The target is a Stenotrophomonas protein containing a transcriptional coactivator p15 (PC4) C-terminal domain.

Target sequence: MFEYQDWTFNANGRTLVARVELDGDGGGTINRYRLTPGPAQSGLCIKVASQEEAAKRLETEVEKLLGPEW

Starting antibody Fv, numbered sequentially along each chain: VH: EVQLVQSGAEVKKPGASVKVSCKASGYTFTNHDMHWVRQAPGQGLEWIGGIVPVTGSAKYRQKFQGRVTMTADTSTSTVYMELSSLRSEDTAVYYCAREFDSDISLYFHEPLDVWGQGTLVTVSS VL: DVQVTQSPSSLSASVGDRVTITCRSSQSPNPSNLLGSLSWYLHKPGKAPQLLIYEASYRFSGVPDRFSGSGSGTDFTLTISSLQPEDFATYYCMQGHQMNGTFGQGTKVEIK

Structure prediction before any mutation:
Amino acid sequence: MFEYQDWTFNANGRTLVARVELDGDGGGTINRYRLTPGPAQSGLCIKVASQEEAAKRLETEVEKLLGPEW
Amino acid sequence: EVQLVQSGAEVKKPGASVKVSCKASGYTFTNHDMHWVRQAPGQGLEWIGGIVPVTGSAKYRQKFQGRVTMTADTSTSTVYMELSSLRSEDTAVYYCAREFDSDISLYFHEPLDVWGQGTLVTVSS
Amino acid sequence: DVQVTQSPSSLSASVGDRVTITCRSSQSPNPSNLLGSLSWYLHKPGKAPQLLIYEASYRFSGVPDRFSGSGSGTDFTLTISSLQPEDFATYYCMQGHQMNGTFGQGTKVEIK
Repeated sequence: MFEYQDWTFNANGRTLVARVELDGDGGGTINRYRLTPGPAQSGLCIKVASQEEAAKRLETEVEKLLGPEW
Repeated sequence: EVQLVQSGAEVKKPGASVKVSCKASGYTFTNHDMHWVRQAPGQGLEWIGGIVPVTGSAKYRQKFQGRVTMTADTSTSTVYMELSSLRSEDTAVYYCAREFDSDISLYFHEPLDVWGQGTLVTVSS
Repeated sequence: DVQVTQSPSSLSASVGDRVTITCRSSQSPNPSNLLGSLSWYLHKPGKAPQLLIYEASYRFSGVPDRFSGSGSGTDFTLTISSLQPEDFATYYCMQGHQMNGTFGQGTKVEIK
């Protein structure tokens, strides 16, 4: 049985929250995230090895969504 | 329009299994988790579990662990719930329900905005 | 697992009455990721449940404004400001977080 966690990151004075299916090795699969408050980006299967990798990856995803000056 | 259409009523004997389907339409299937909820006669609503269609991961109420399996088929936009080792107390109407996510949310909460029509499963000798 | 208790189990009321239903959760108060995880549903026999309130206090689309939700910590309230004949139903709260839903036992609202 796997577990979920919400991982929270602060970037550009804003908060990102990811829903992560944990892999038991410090990483997991991001299936949803949001720049809170705001709409969720869902239907995701983003594999990351750590919280640090997740933070970097989500900043890139937000940049794609909102542009570099988000 | 967003719809969840479930398979028809089933009559089963104790010890058998049942597999109920829930076909989704009108939205991007992989963007919303799907939950299963039942109501036995004279009882309240009971959450059984849920599935993340994009990853295939499912989570179940402890009471149902070992007896329930939820699967998703993204090619047909259909979720299945299979309940095994049926007993008379499993007689209930079974609903699938879609998780709703709104732009005012701060985190991930799981309200259920769209429900299937329900599937009556009767378990009798 | 989270436990959720509704009160009362049933009530009788007249058209036009103000009706209040409460829901208490066993969750710890004030984790920001759990606040507002509560939703309210209306259920009539032979029909699928209908979402009324999500995130404790927000009305779902198409729900009449006589329905309102409030609450904080572990205590939540659904209010029907002026009961209508179509509001005769059973009402449920649900706490949902991290794919882990729990319904209250329900409150049956009967019209006198």

Every structure and binding change below is a computed prediction, not a measurement.

## Variant 1: position 108

Problem: Heavy-chain Phe108 rests against target Val17, Ala18, Arg19, Arg32, Tyr33 and Arg34. Would F108Q disrupt predicted binding?

Solution: Yes, severely, so the starting design remains the baseline. Glutamine touches target Asp6 and hydrogen-bonds to Arg32, but probably cannot replace the ring's broad packing across these strands.

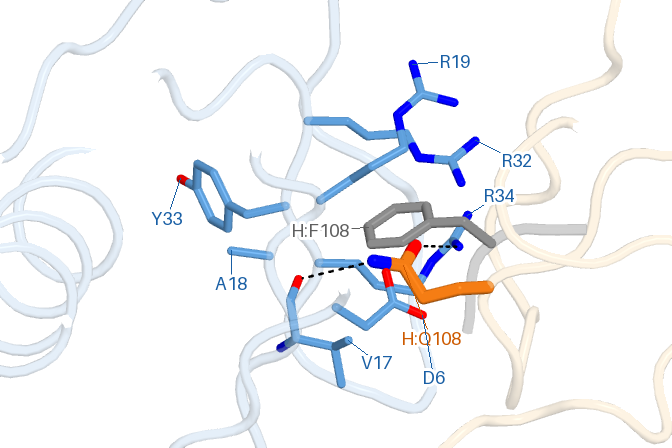
Heavy-chain F108Q, old side chain gray and new orange, with target residues including Asp6, Arg19 and Arg32 in blue. Here and below, any dashes link polar atoms that lie close in one sampled model; a bond that most other predictions lack is treated as absent in the text.

## Variant 2: positions 33, 52 and 36

Problem: Heavy-chain Asp33 forms salt bridges with target Arg19 and Arg32, and heavy-chain Val52 touches target Tyr4 and Asn31. Light-chain Gly36 makes no steady contact. Is binding impaired by heavy-chain D33F+V52N with light-chain G36Y?

Solution: Yes, predicted binding is badly impaired, and no reliable pose emerges. Losing the negative charge beside two arginines is a plausible cause, though the mutations cannot be separated.

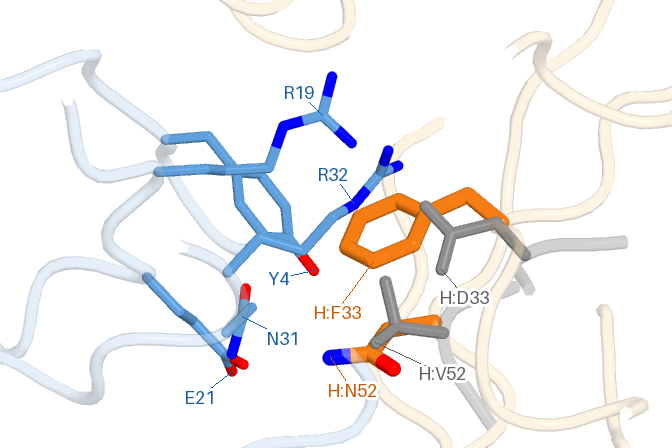
Heavy-chain D33F+V52N with target Tyr4, Arg19, Asn31 and Arg32.

## Variant 3: position 57

Problem: Heavy-chain Ser57 touches target Phe2 and hydrogen-bonds to Glu21. True or false: S57Y strengthens binding.

Solution: False; predicted binding gets much weaker. The complex cannot be modelled confidently, but tyrosine may be too large to reproduce serine's close hydrogen bond.

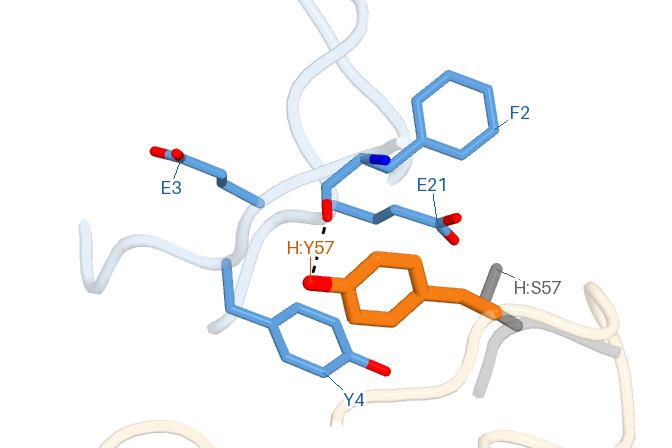
Heavy-chain S57Y with target Phe2, Glu3, Tyr4 and Glu21.

## Variant 4: position 54

Problem: Heavy-chain Val54 sits against a target loop at Gly43 and Leu44. Categorise V54L: affinity-enhancing, affinity-reducing or affinity-neutral.

Solution: Strongly affinity-reducing in the prediction, with no dependable pose. Both residues are hydrophobic, so leucine's longer, differently branched shape is the likely problem.

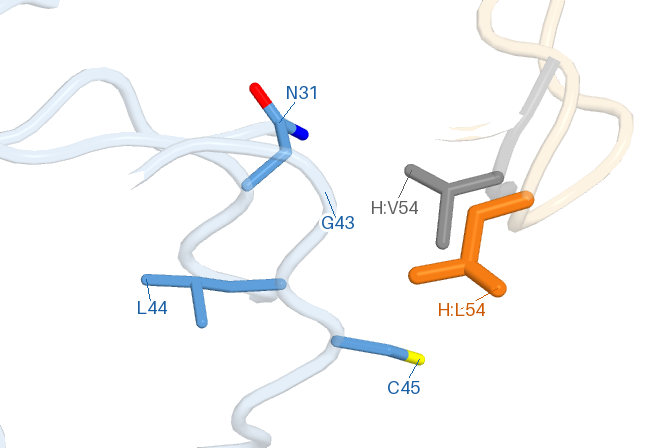
Heavy-chain V54L with target Asn31, Gly43, Leu44 and Cys45.

## Variant 5: positions 105, 107 and 108

Problem: Heavy-chain Ser105 and Tyr107 make backbone hydrogen bonds to target Arg34. Tyr107 also touches target Val17, part of the patch under heavy-chain Phe108. Is binding preserved, improved or reduced following S105R+Y107H+F108P?

Solution: Greatly reduced, the model predicts. All three new residues merely graze the target, while heavy-chain Asp33 loses target Arg32 and heavy-chain Val54 loses target Leu44. Rewriting this much of CDR-H3 seems to unsettle neighbouring loops too.

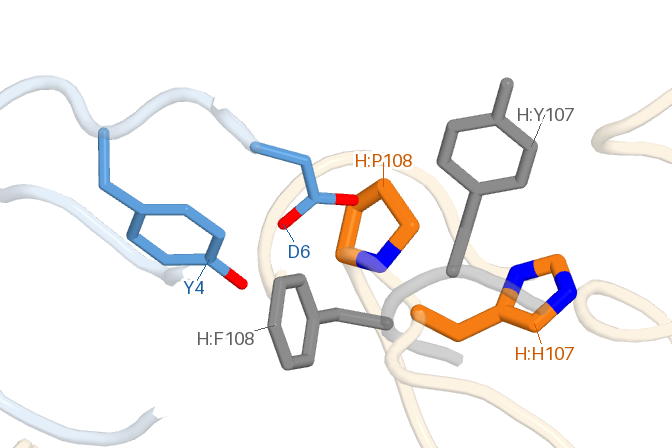
Heavy-chain Y107H+F108P with target Tyr4 and Asp6, the old binder overlaid on the new pose.

## Variant 6: positions 55 and 97

Problem: Heavy-chain Thr55 touches and hydrogen-bonds to target Glu21, while light-chain His97 only brushes target Asp6. Would heavy-chain T55R with light-chain H97S disrupt binding?

Solution: Yes, predicted binding falls sharply, leaving the pose uncertain. Arginine complements glutamate's charge but may not fit in threonine's space. The light-chain mutation could also contribute.

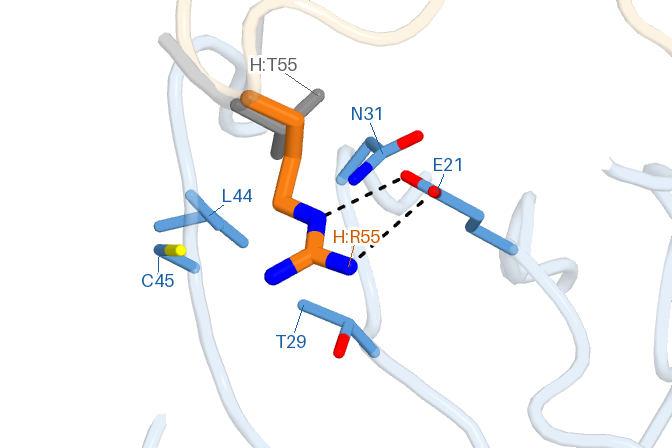
Heavy-chain T55R with target Glu21, Thr29, Asn31 and Cys45.

## Variant 7: positions 31, 106 and 108

Problem: Heavy-chain Asn31 touches target Ser42. Heavy-chain Leu106 meets target Pro37 and makes a backbone hydrogen bond to Thr36, while heavy-chain Phe108 covers the strands. Is binding impaired by N31L+L106Q+F108Y?

Solution: Yes, heavily, according to the model. Leu31 keeps target Ser42, Gln106 moves to target Thr15 and Val17, and Tyr108 hydrogen-bonds to the backbone of target Tyr33 and Arg34 but packs less widely. Heavy-chain Asp103 loses target Gly38 and Pro39, and heavy-chain Tyr107 loses its bond to target Arg34, suggesting that CDR-H3 has slipped.

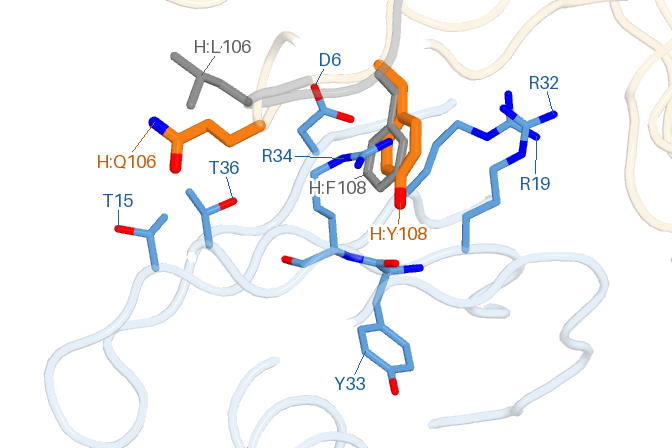
Heavy-chain L106Q+F108Y with target Thr15, Tyr33, Arg34 and Thr36.

## Variant 8: position 52

Problem: Heavy-chain Val52, in CDR-H2, lies against target Tyr4 and Asn31. True or false: V52T strengthens binding.

Solution: True, predicted binding improves, and this becomes the baseline. Threonine keeps the Asn31 contact and hydrogen-bonds to Tyr4, probably because it offers a hydroxyl in nearly valine's shape. Heavy-chain Ser57 gains a backbone hydrogen bond to target Tyr4 and packing against Glu21, and heavy-chain Glu110 gains a salt bridge with target Arg19.

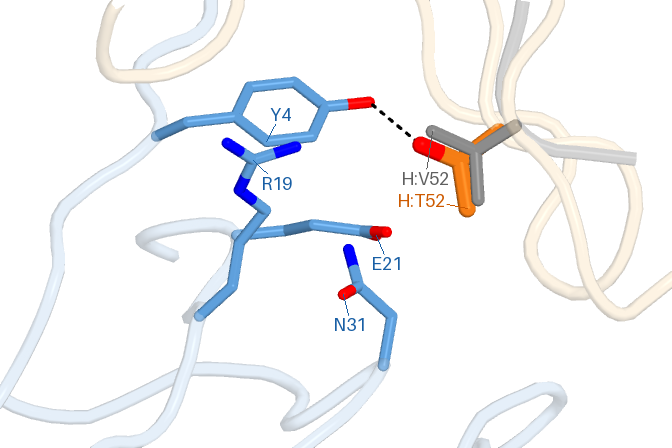
Heavy-chain V52T with target Tyr4, Arg19, Glu21 and Asn31.

## Variant 9: position 106

Problem: Heavy-chain Leu106 leans on target Pro37 and makes a backbone hydrogen bond to Thr36. Is L106E affinity-enhancing, affinity-reducing or affinity-neutral?

Solution: Predicted to be strongly affinity-reducing. This baseline may tolerate a charge poorly in place of leucine, but without a trustworthy pose the contacts cannot explain why.

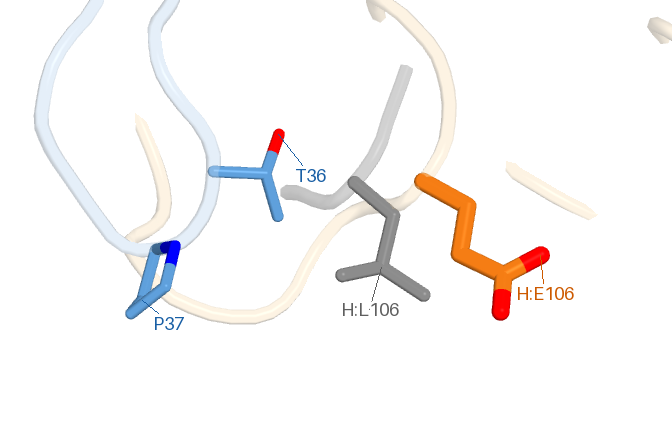
Heavy-chain L106E with target Thr36 and Pro37.

## Variant 10: position 55

Problem: Heavy-chain Thr55 hydrogen-bonds to target Glu21 and touches both it and Cys45. Is binding preserved, improved or reduced following T55L?

Solution: Reduced, in the prediction. Leucine reaches target Glu21, Thr29, Asn31 and Cys45, but the wider packing apparently does not repay the loss of a hydrogen bond to a charged group.

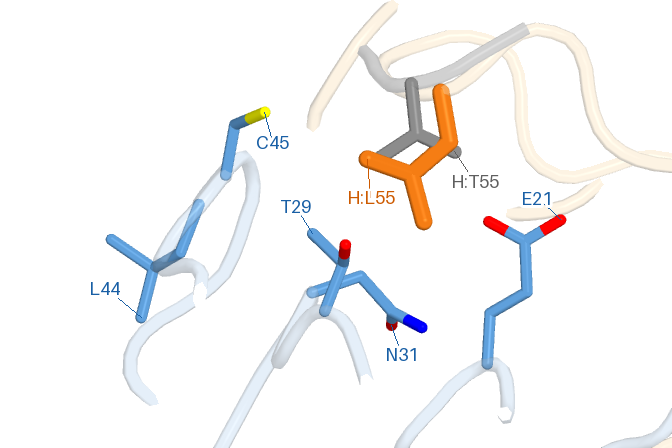
Heavy-chain T55L with target Glu21, Thr29, Asn31 and Cys45.

## Variant 11: position 108

Problem: Heavy-chain Phe108 covers the strands around target Arg19 and Arg32, and now also reaches Ala40. Would F108K disrupt binding?

Solution: Yes, modelled binding is far weaker. Lysine touches only the two arginines, with its positive charge close to Arg32. Heavy-chain Thr52 gains a hydrogen bond to target Arg19, but the contacts that heavy-chain Ser57 and Glu110 acquired with V52T disappear. Lost packing and charge repulsion probably both hurt.

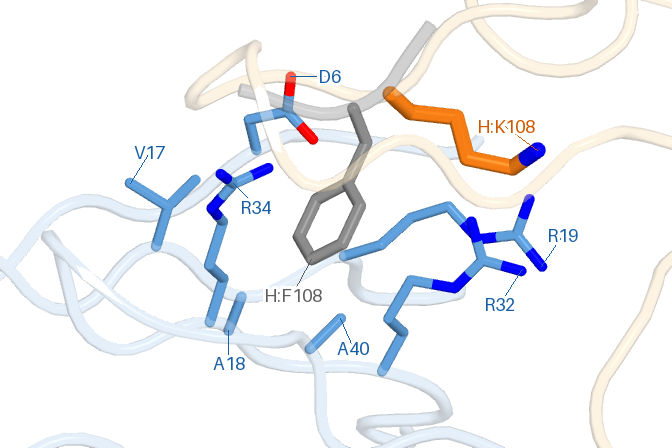
Heavy-chain F108K with target Val17, Arg19, Arg32 and Ala40.

## Variant 12: positions 109 and 98

Problem: Heavy-chain His109 grazes target Arg19, and light-chain Gln98 lies against target Tyr4 and Gln5. Is binding impaired by H109Y+Q98W?

Solution: Not at all; predicted binding is enhanced, and both mutations join the baseline. Tyr109 has no steady target contact, while Trp98 keeps glutamine's partners. Heavy-chain Ser57 loses its packing against target Glu21, and heavy-chain Asp101 loses a salt bridge with target Arg32. Tryptophan may pack better, but neither mutation is tested alone.

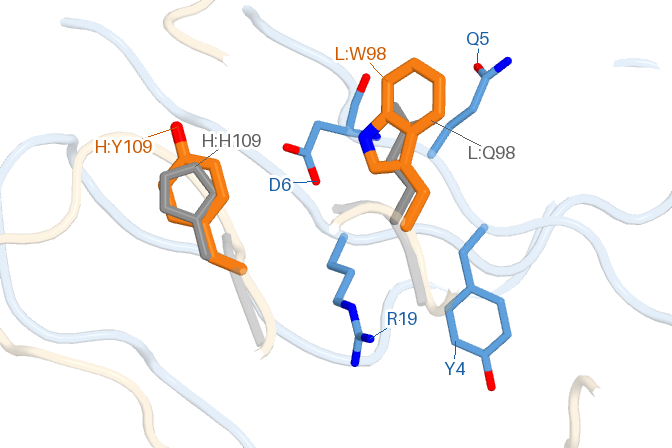
Light-chain Q98W and heavy-chain H109Y with target Tyr4, Gln5, Asp6 and Arg19.

## Variant 13: positions 57 and 107

Problem: Heavy-chain Ser57 touches target Phe2 and hydrogen-bonds to Tyr4 and Glu21. Heavy-chain Tyr107 engages target Val17 and Arg34. True or false: S57R+Y107R strengthens binding.

Solution: False; computed binding gets much weaker. Arg57 touches target Phe2 and Glu21 without the hydrogen bonds, and Arg107 only skims target Asp6 and Arg34. Heavy-chain Leu106 also loses target Pro37 and its bond to Thr36. Either mutation could be responsible.

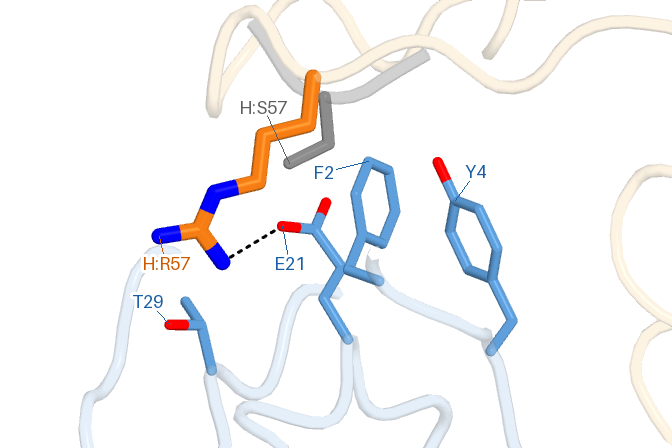
Heavy-chain S57R with target Phe2, Tyr4, Glu21 and Thr29.

## Variant 14: positions 55 and 59

Problem: Heavy-chain Thr55 hydrogen-bonds to target Glu21. Heavy-chain Lys59 forms a salt bridge with target Glu3 and touches Tyr4. Categorise T55H+K59V: affinity-enhancing, affinity-reducing or affinity-neutral.

Solution: Affinity-reducing by a wide predicted margin, with no convincing pose. Removing both the hydroxyl and the positive charge plausibly leaves these target glutamates without suitable partners.

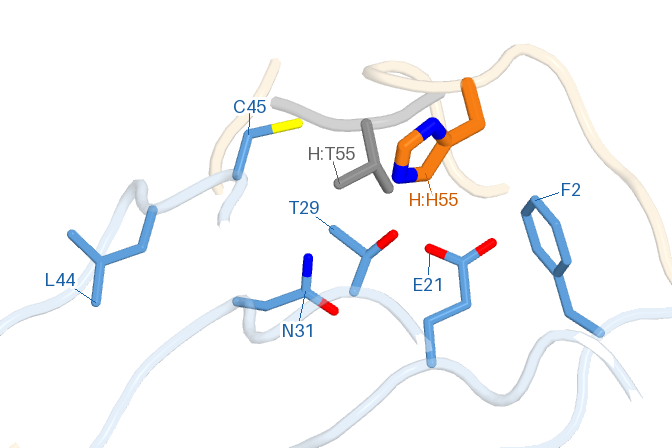
Heavy-chain T55H with target Phe2, Glu21, Thr29 and Cys45.

## Variant 15: positions 30 and 108

Problem: Heavy-chain Thr30 just reaches target Gly43, while heavy-chain Phe108 spans its strand patch and target Ala40. Is binding preserved, improved or reduced following T30I+F108L?

Solution: Predicted binding is much reduced. Ile30 settles against Gly43, and Leu108 loses Ala40 but keeps the strand contacts and adds a backbone hydrogen bond to target Arg32. However, heavy-chain Leu106 loses target Thr36 and Pro37, and heavy-chain Tyr107 loses target Val17. The ring may help position the whole loop, although T30I could share the blame.

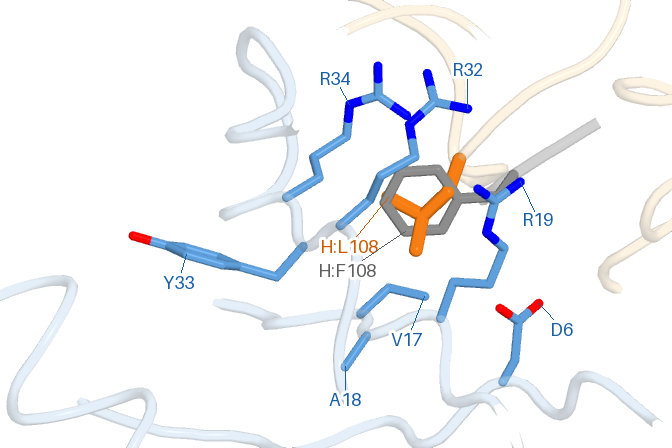
Heavy-chain F108L with target Val17, Arg19, Arg32 and Arg34.

## Variant 16: positions 103 and 104

Problem: Heavy-chain Asp103 pairs backbone to backbone with target Gly38 and touches Pro39. Heavy-chain Ile104 brushes target Pro37. Would D103K+I104F disrupt binding?

Solution: Yes, the predicted loss is large. Lys103 makes a backbone hydrogen bond to target Arg34 instead, which Phe104 scarcely reaches. Light-chain Trp98 gains target Asp6, but heavy-chain Glu99 loses target Arg19, and heavy-chain Leu106 loses target Pro37 and its bond to Thr36. Reversed charge or added bulk may displace the loop tip.

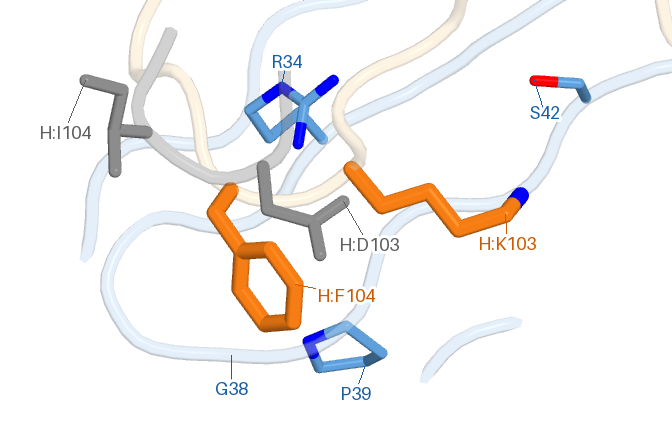
Heavy-chain D103K+I104F with target Arg34, Gly38, Pro39 and Ser42.

## Variant 17: positions 106, 111 and 98

Problem: Heavy-chain Leu106 contacts target Thr36 and Pro37, heavy-chain Pro111 has no steady target contact, and light-chain Trp98 covers target Tyr4 and Gln5. Is binding impaired by L106E+P111R+W98I?

Solution: No, predicted binding is enhanced, and all three enter the baseline. Glu106 keeps only the backbone bond to Thr36, Arg111 makes no steady contact, and Ile98 retains tryptophan's partners. Heavy-chain Ala58 and Phe108 gain backbone hydrogen bonds to target Phe2 and Arg19 respectively, and heavy-chain Ser57 packs against target Glu21 again. Heavy-chain Asp33 and Glu99 lose their salt bridges with target Arg19. Since L106E alone hurt an earlier baseline, the other changes may reseat the loops to accommodate it.

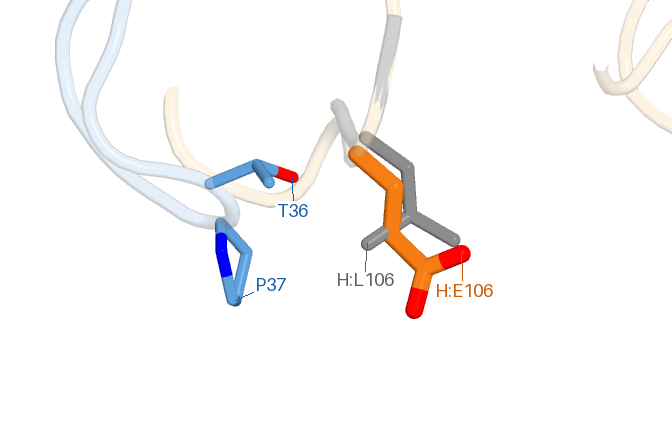
Heavy-chain L106E with target Thr36 and Pro37.

## Variant 18: position 106

Problem: Heavy-chain Glu106 makes a backbone hydrogen bond to target Thr36. True or false: reverting it with E106L strengthens binding.

Solution: False; predicted binding is essentially unchanged, so the baseline keeps glutamate. Leucine retains the bond and regains target Pro37 to no clear benefit. The previous gain therefore probably comes from heavy-chain P111R, light-chain W98I or both.

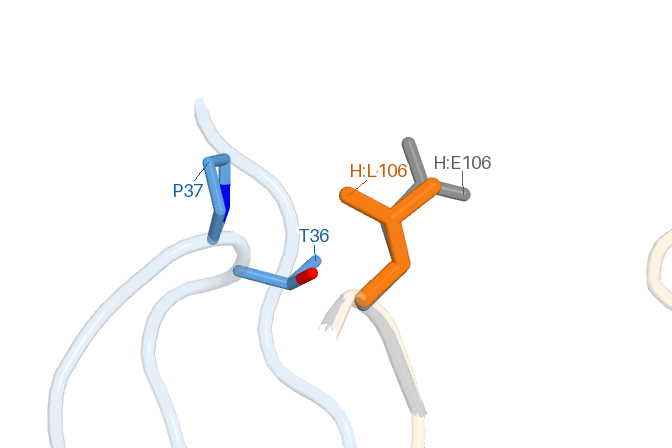
Heavy-chain E106L with target Thr36 and Pro37.

## What the predictions favor

The best design is variant 17, predicted to bind far better than the start. It carries heavy-chain V52T+L106E+H109Y+P111R and light-chain Q98I.

Final sequence: VH: EVQLVQSGAEVKKPGASVKVSCKASGYTFTNHDMHWVRQAPGQGLEWIGGITPVTGSAKYRQKFQGRVTMTADTSTSTVYMELSSLRSEDTAVYYCAREFDSDISEYFYERLDVWGQGTLVTVSS VL: DVQVTQSPSSLSASVGDRVTITCRSSQSPNPSNLLGSLSWYLHKPGKAPQLLIYEASYRFSGVPDRFSGSGSGTDFTLTISSLQPEDFATYYCMQGHIMNGTFGQGTKVEIK

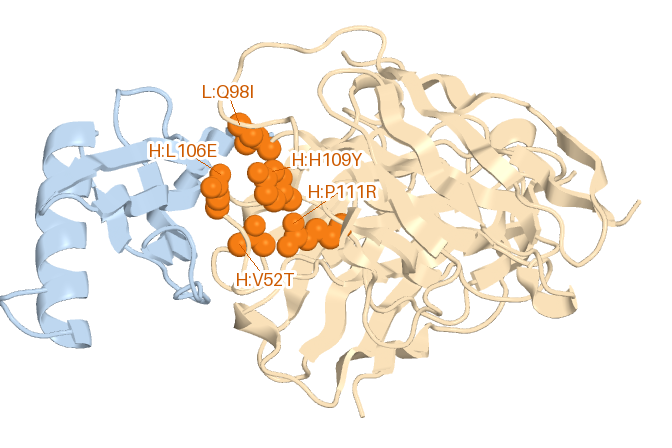
The final complex, target pale blue and binder pale orange, with side chains that differ from the start as orange spheres.

The predictions favor phenylalanine at heavy-chain 108, spread across the strands bearing target Arg19, Arg32 and Arg34. Acidic heavy-chain residues at 33, 99, 101 and 110 pair with those arginines, while backbone hydrogen bonds hold CDR-H3 along target Arg34 to Gly38.

In heavy-chain CDR-H2, they favor compact side chains: hydroxyls at 52, 55 and 57 for target Tyr4 and Glu21, and valine at 54 against target Gly43 and Leu44. Heavy-chain Lys59 complements target Glu3. Hydrophobic residues at light-chain 98 appear to suit target Tyr4 and Gln5, though they are only tested alongside other mutations. Heavy-chain 106 accepts leucine or glutamate in the final setting.

The changes to avoid, on these predictions, are replacing heavy-chain Phe108, enlarging heavy-chain 54, 55 or 57, and probably placing positive charge on the CDR-H3 residues that face the target's arginines.